# Side-chain swaps in a minibinder against a Bacteroidota peptidase

The target was a peptidase from Bacteroidota, possibly a single domain of a larger protein. Its binding site consisted mostly of loops, in which tryptophans lay among small, polar and charged residues.

Target sequence: MKLISLLFIFCFLGCVNNSVEGFEKPFPVAAKMAMLKKKAIAAKAYCKANDMDLSTVILINMNIHSGLKRFVVWDFKKDTIMMEGLVTHGCGTSKWGSDESKTKPVFSNTPDSHCSSLGKYKIGERGYSSWGIHVKYLLHGLESTNNNALARTVVLHGWNAIPDYETYPDGISESWGCPAVSNDFMAALDSLLKKKANPVLLWIYK

The starting design was a helical minibinder of 77 residues: SRERRRLQLLMRVQEAFIDRLRENARLGIDDAETRQIGAQARSNFRDLEEAYLELKPSLSDADRARFEEIKRRLAAL

Predicted structure:
């Protein structure tokens, strides 16, 4: 009886990456998880050294296509994704609200660039927003790459232009630099964040 | 279709800008940023209307109604 088909997992032989800049296609789940676990180790060490929350971190990989879930709320204790969603990046010189830079965002700390800024942020004060569910969190940039964020009014907020489902191969609406998420995702995120005694790290990287 | 998905993106963005402008009007806010949002909403509507008219014969009644509501809301601002 010869019915044992040795099915090679396509990820086993499909780990050939031709070193393309940025990610235009979805990652395999296992590869995404491996990258997140590595990043979470660095994030936890940073949070420990800087008296930040040791249960939760937000990890945003801007190499991921804007139509794919790239806003990750990571549970340090369980070492896994707690929740994930879509998030905007700044349009830069592209049209505000378009998806024109969905595979190739431009980053800058320059005032009025309309770009997102890479780096670690401390999630700060909760406030009112005219967007979405009318809740925002101020973002304090912790690196030279993003230290103008507070002055630039870069904030975490909800935006009803952002859906709860992946739109790939289309992108999502681009912002003026703020990380914006869907209204339902922001409501869940707000419930989590407003209970925290210590600042939560939000890390935007590529 | 890809064109229909693009129309959905354009409609979502336009609704979001109109919602922000309406909220700012409710709060009595008329600052430089609000005026920039208004200018962008009018510019975006031209792109949306062009895409809509190209697809109109094949659109559902729901999509047509959604576009007409966007148009009405923008004109009322």
């Amino acid at each position: 009886m010869k019915l044992i088909s040795l099915l090679f997992i396509f990820c086993f032989l499909g780990c050939v990456n031709n070193s393309v800049e940025g990610f235009e296609k979805p990652f395999p789940v296992a590869a995404k998880m491996a990258m997140l676990k590595k990043k979470a180790i660095a994030a936890k060490a940073y949070c420990k050294a800087n008296d930040m929350d040791l249960s939760t971190v937000i990890l945003i990989n801007m190499n991921i296509h804007s139509g794919l879930k790239r806003f990750v709320v990571w549970d340090f204790k369980k070492d896994t994704i707690m929740m994930e969603g879509l998030v905007t990046h700044g349009c830069g010189t592209s049209k505000w609200g378009s998806d024109e830079s969905k595979t190739k965002p431009v980053f800058s700390n320059t005032p009025d660039s309309h770009c997102s800024s890479l780096g670690k942020y401390k999630i700060g004060e909760r406030g009112y927003s005219s967007w979405g569910i009318h809740v925002k969190y101020l973002l304090h940039g912790l690196e030279s790459t993003n230290n103008n964020a507070l002055a630039r009014t870069v904030v975490l907020h909800g935006w009803n232009a952002i859906p709860d489902y992946e739109t790939y191969p289309d992108g999502i609406s681009e912002s003026w630099g703020c990380p914006a998420v869907s209204n339902d995702f922001m409501a869940a995120l707000d419930s989590l964040l407003k209970k925290k005694a210590n600042p939560v790290l939000l890390w935007i990287y590529k | 279709s890809r064109e229909r998905r693009r129309l959905q993106l354009l409609m979502r963005v336009q609704e979001a800008f109109i919602d922000r402008l309406r909220e700012n009007a409710r709060l009595g806010i008329d600052d430089a940023e609000t005026r920039q949002i208004g200018a962008q909403a009018r510019s975006n509507f031209r792109d949306l209307e062009e895409a809509y008219l190209e697809l109109k014969p094949s659109l559902s009644d729901a999509d047509r109604a959604r576009f007409e509501e966007i148009k009405r809301r923008l004109a009322a601002l």

In the starting model, the binder's first helix ran from target residues D99 and D170, past W159, N160 and A161, to S130 and Y128. Its second helix faced the target's K95, W96, W131 and W176.

Every structure and effect described here came from a computer prediction of the interface, and none was measured. Each variant carried one swap in the binder and was compared with the reference, the best design up to that point.

## 1. A16P

With A16P, the modelled interface deteriorated sharply. The binder's A16, in the first helix, had rested its methyl group against target residues W159 and A161. The proline variant could not be placed reliably on the target, so its contacts were unknown. Proline lacks the backbone amide hydrogen that a helix needs, and it probably distorted this one where it met the target.

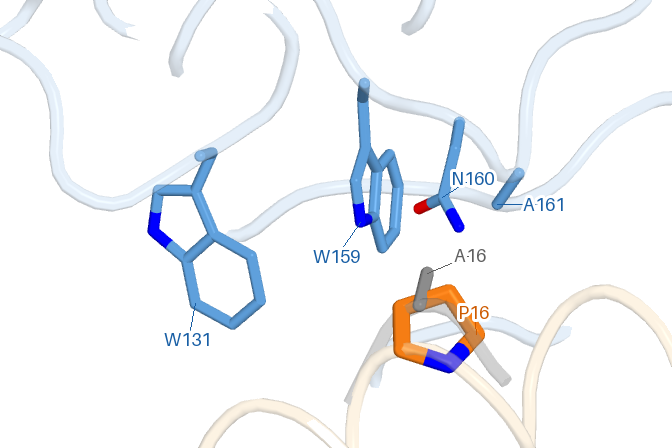
The A16P swap, with the old side chain in gray, the new one in orange and target residues W131, W159, N160 and A161 in blue. In every panel, a dashed line is a polar contact in that particular model; the discussion ignores those that don't recur across predictions.

## 2. F17R

F17R was expected to reduce affinity greatly. From the first helix, the phenylalanine had reached a cluster of target tryptophans, W96, W131 and W159. Arginine retained only W96, lying against it and hydrogen bonding to its backbone. The binder's A16 and I37 also lost touch with the target's A161 and W96, respectively. A new hydrogen bond from binder R20 to target S130 was apparently poor compensation for removing an aromatic ring from aromatic surroundings.

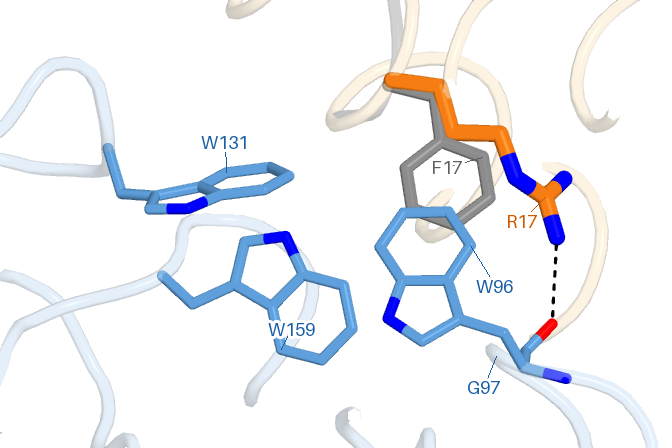
F17R among target residues W96, G97, W131 and W159.

## 3. R12W

The swap R12W caused a large deterioration of the modelled interface. Arginine at this first-helix position had lain against the target's A161, whereas the tryptophan variant yielded no trustworthy arrangement of the complex. A broad, rigid ring may have been harder to accommodate than a flexible chain, although there were no contacts to confirm this.

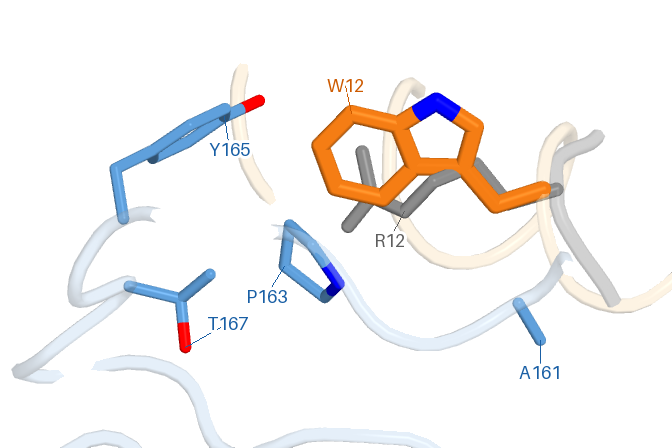
R12W with target residues A161, P163, Y165 and T167.

## 4. A16N

A steep reduction in affinity was predicted for A16N. Asparagine touched the target's N160 and A161 but gave up alanine's contact with W159. Farther along the helix, the hydrogen bonds from binder D19 to target N160 and from binder E23 to target Y128 disappeared, though binder R20 gained one to the backbone of target S130. The larger, polar side chain seemed to fit poorly at this close approach, unsettling its neighbors.

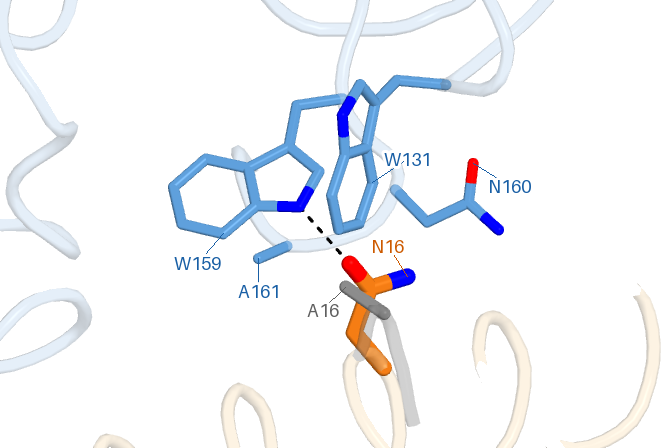
A16N beside the target's W131, W159, N160 and A161.

## 5. D19P

The modelled interface deteriorated with D19P. Aspartate had formed a hydrogen bond to the target's N160, while proline made no consistent contact. One turn along the first helix, the binder's E23 also lost its hold on target residues Y128, S130 and H134. These wider losses suggested that proline had disturbed the helix itself.

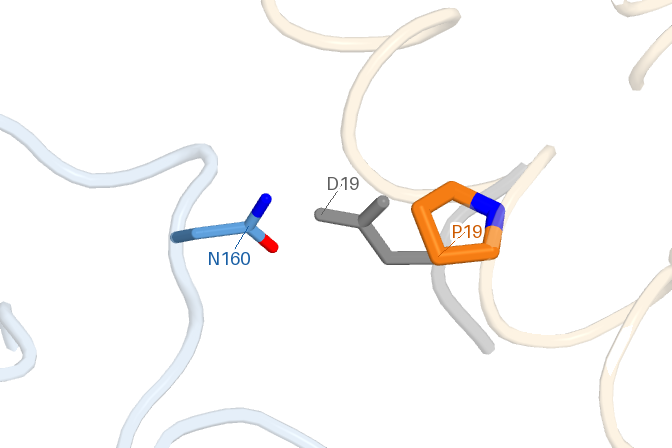
D19P and target residue N160.

## 6. E15D

E15D left the modelled interface essentially unchanged. Both glutamate and aspartate only grazed the target's N160 from the first helix. Shortening a peripheral side chain while keeping its charge appeared to matter little, and the starting design remained the reference.

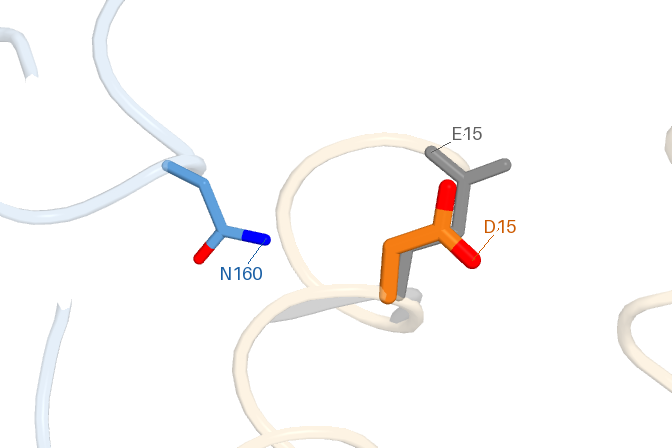
E15D next to the target's N160.

## 7. R12L

Predicted affinity held steady with R12L, and the swap was not kept. Leucine lay against the target's A161 just as arginine had, which implied that an aliphatic chain sufficed and the positive charge was dispensable. The damage from R12W was therefore more plausibly a matter of size or shape than of lost charge.

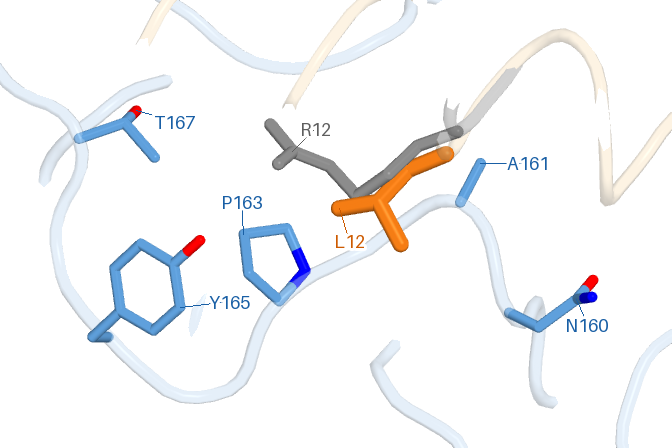
R12L with target residues N160, A161, P163, Y165 and T167.

## 8. A16G

A16G was expected to reduce affinity, though less severely than the earlier swaps at this position. Without alanine's methyl group against the target's W159 and A161, the residue made only glancing contact with W131, W159 and N160. Glycine also favors helices less than alanine does. Together, the position 16 variants pointed to a need for a small side chain that supports a helix.

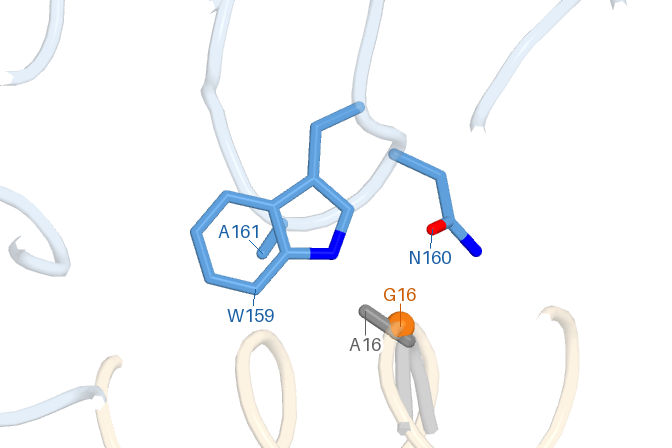
A16G facing target residues W159, N160 and A161.

## 9. R20Q

With R20Q, the modelled interface improved greatly. Arginine, on the first helix, had leaned against the target's S130 and W131. Glutamine kept the W131 contact and formed hydrogen bonds to the backbone of S130 and G132 in the same loop.

The binder also shifted on the target. Its V13 moved from target G97 to W159, and its N24 gained hydrogen bonds to target H134 and the S130 backbone. Meanwhile, binder R12 left target A161, and binder E23 lost its bond to target Y128. A shorter, neutral side chain probably let the helix settle more favorably against the loop. This variant became the reference.

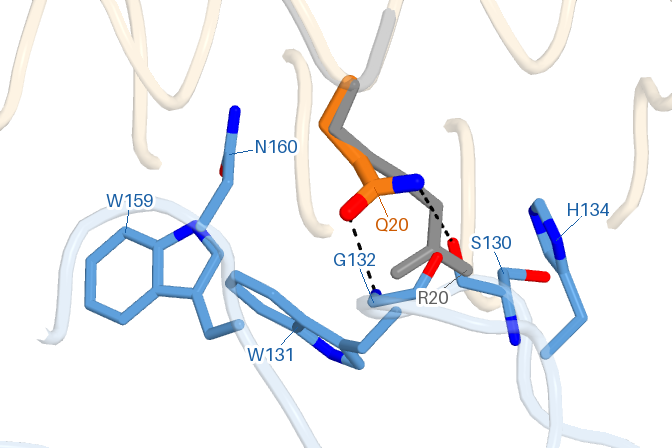
R20Q, with the old binder superimposed on the new pose, near target residues S130, W131, G132 and H134.

## 10. R2F

Adding R2F made no appreciable difference to predicted affinity. Near the start of the first helix, arginine had formed a salt bridge with the target's D99. Phenylalanine still touched D99 but could not pair with its charge. The salt bridge presumably contributed little, as is common for ion pairs at the edge of an interface.

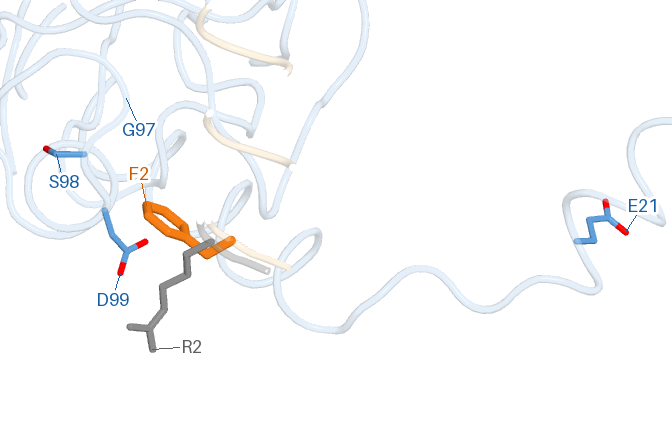
R2F with target residues E21, G97, S98 and D99.

## 11. N44H

N44H was expected to enhance affinity. Asparagine, on the second helix, had scarcely reached the target's W96, whereas histidine sat against it, plausibly because its flat ring suited the tryptophan surface. Elsewhere, binder L10 also met W96, and binder R6 and E33 gained hydrogen bonds to the target's G97 backbone and S129, respectively. Some contacts lapsed, including those of binder A16 with target W159 and of binder N24 and I29 with target H134. The swap was kept, making R20Q+N44H the reference.

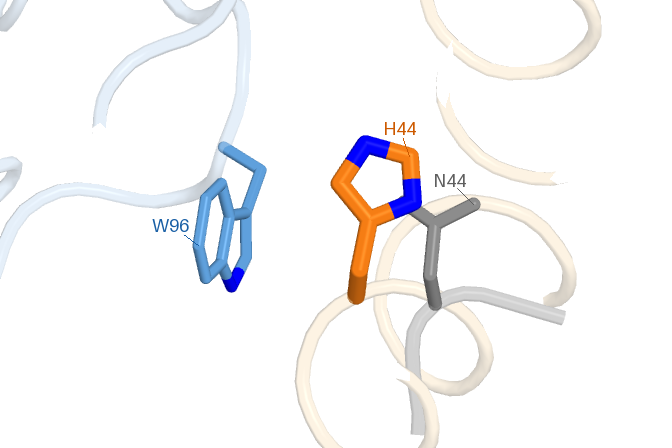
N44H beside target residue W96.

## 12. D19K

The modelled interface was about as good with D19K as without it, although binder F17 lost contact with target W96. In the reference, D19 now only brushed the target's N160, and lysine did the same. Tolerance of a charge reversal supported the idea that proline had done its harm through the backbone, with the caveat that D19P was tested before the binder shifted.

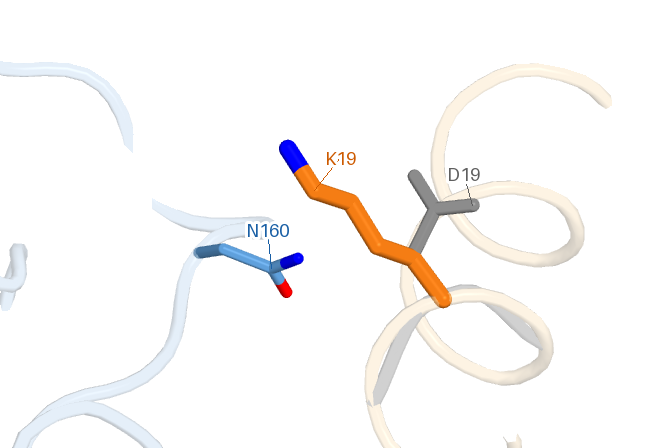
D19K and the target's N160.

## 13. H44L

H44L made the modelled interface deteriorate. Leucine still lay against the target's W96, so the difference was not a simple loss of that contact. However, the hydrogen bonds from binder R6 to the target's G97 backbone and from binder E33 to target S129, both of which had arrived with histidine, vanished. New contacts, including binder V13 with target W96, did not make up the difference. Histidine's shape or polarity may have positioned the binder in a way that leucine could not, and H44 was retained.

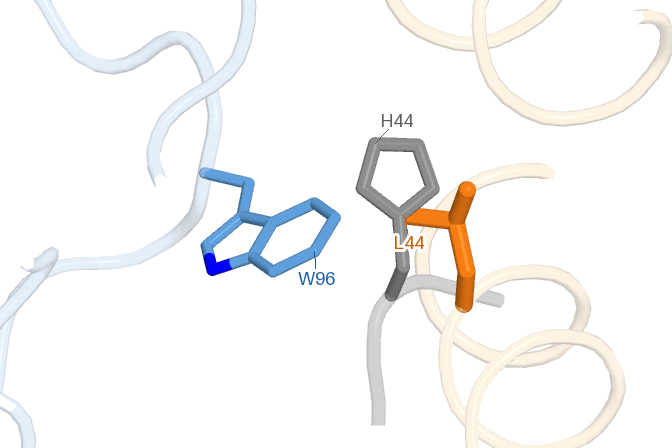
H44L next to target residue W96.

## 14. Q20S

Little change in affinity was predicted for Q20S. Serine gave up glutamine's contact with target W131 and its bonds to the S130 and G132 backbone, forming a hydrogen bond to the target's N160 instead. Those backbone bonds were thus unlikely to be the whole explanation for R20Q. Replacing the long, charged arginine with a smaller, neutral polar residue may have mattered more than the particular partner. The reference kept Q20.

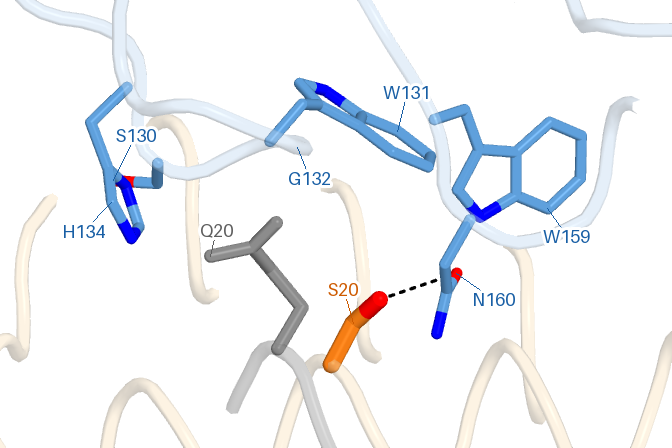
Q20S among target residues S130, W131, G132, H134, W159 and N160.

## 15. Q40M

With Q40M, the modelled interface neither improved nor deteriorated noticeably. From the second helix, glutamine had touched the target's W96, W131 and W176. Methionine kept the last two and exchanged W96 for S175, while binder F17 and E33 lost packing contacts with target W96 and S129, respectively. Any benefit of a more hydrophobic chain among the tryptophans may have been offset by those losses.

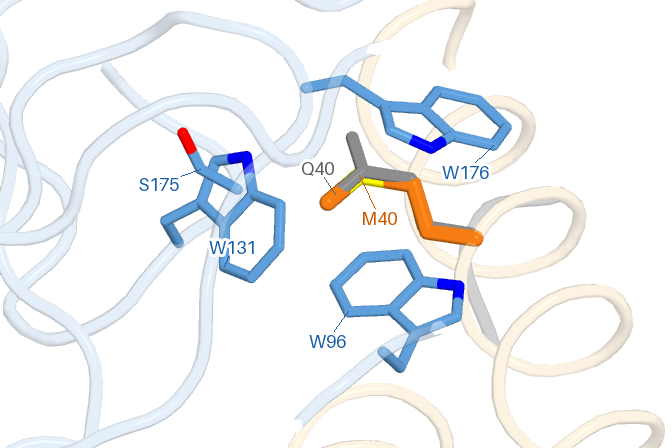
Q40M with the target's W96, W131, S175 and W176.

## 16. E23L

E23L was expected to leave affinity much as it was. This first-helix glutamate, no longer bonded to the target's Y128, only skimmed G132 and H134, and leucine was similarly marginal against H134. A hydrogen bond appeared between the backbone of binder A16 and target N160, but it brought no evident advantage.

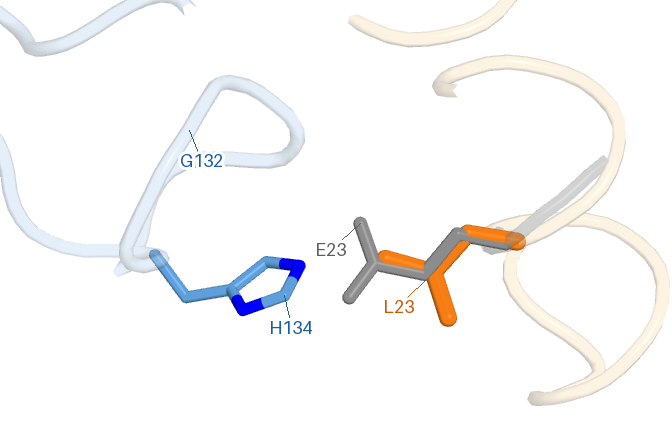
E23L near target residues G132 and H134.

## 17. D31H

The swap D31H had a negligible net effect on the modelled interface. Aspartate, in a binder loop, had hydrogen bonded to the target's S130, whereas histidine made only faint contact with Y128 and S130. The backbone of binder T34 gained a bond to S130, perhaps standing in for the lost one, and binder A16 traded target N160 for W159.

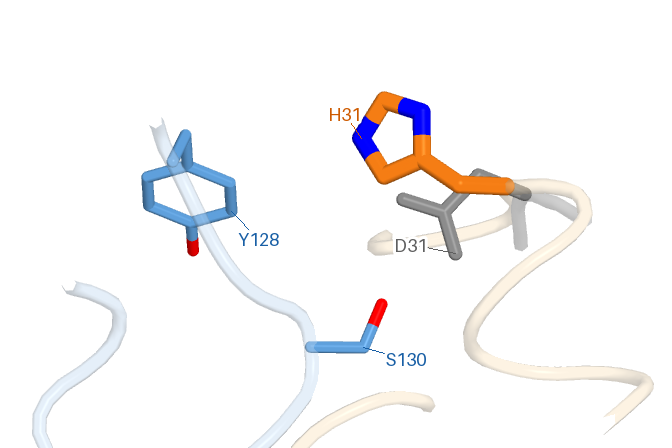
D31H beside target residues Y128 and S130.

## 18. L10V

Predicted affinity stayed about level with L10V, and the reference was unchanged. Leucine had reached from the first helix to the target's W96, while the shorter valine came only just within range of W96 and G97. The leucine contact thus seemed to be a minor one.

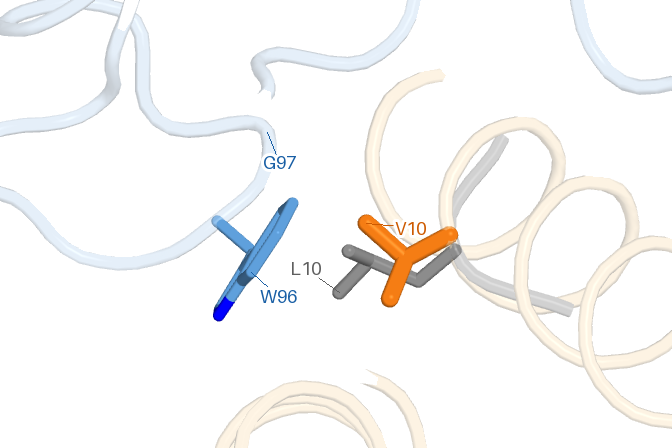
L10V with target residues W96 and G97.

## The final design

The best design overall was R20Q+N44H. Its interface was predicted with confidence and was greatly improved over that of the starting model.

Final sequence: SRERRRLQLLMRVQEAFIDQLRENARLGIDDAETRQIGAQARSHFRDLEEAYLELKPSLSDADRARFEEIKRRLAAL

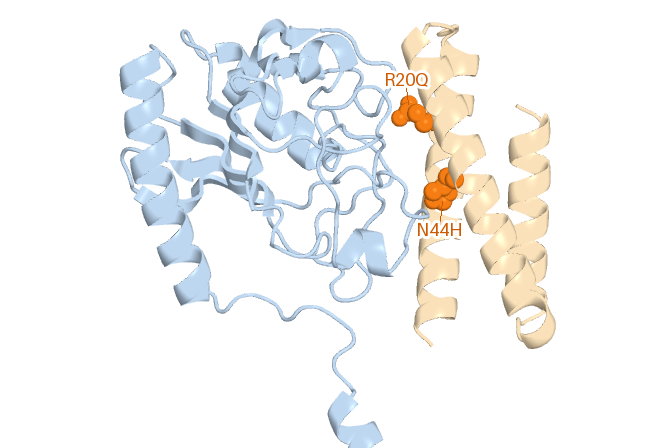
The whole final complex, with the target in pale blue, the binder in pale orange and the changed side chains, Q20 and H44, as orange spheres.

## What the target wanted from a binder

The predictions favored a binder that covered the target's tryptophans and fitted closely against the neighboring loops. On the binder's first helix, this meant a small, helix-forming alanine at position 16, an aromatic ring at 17 against target W96, W131 and W159, and a neutral polar residue at 20, either glutamine or serine. On the second helix, histidine at 44 served better against target W96 than asparagine or leucine. Binder I37 against target W131 and the salt bridges from binder R5, E33 and E50 to target D170, K136 and K95, respectively, also featured in the final model, but their importance went untested.

Binder positions 2, 10, 15, 23, 31 and 40 tolerated the swaps tried, as did 12 with leucine and 19 with lysine, and added hydrophobicity alone brought no predicted gain. The models disfavored proline within the first helix, tryptophan at 12, either enlarging or removing the side chain at 16, and arginine at 17 or 20.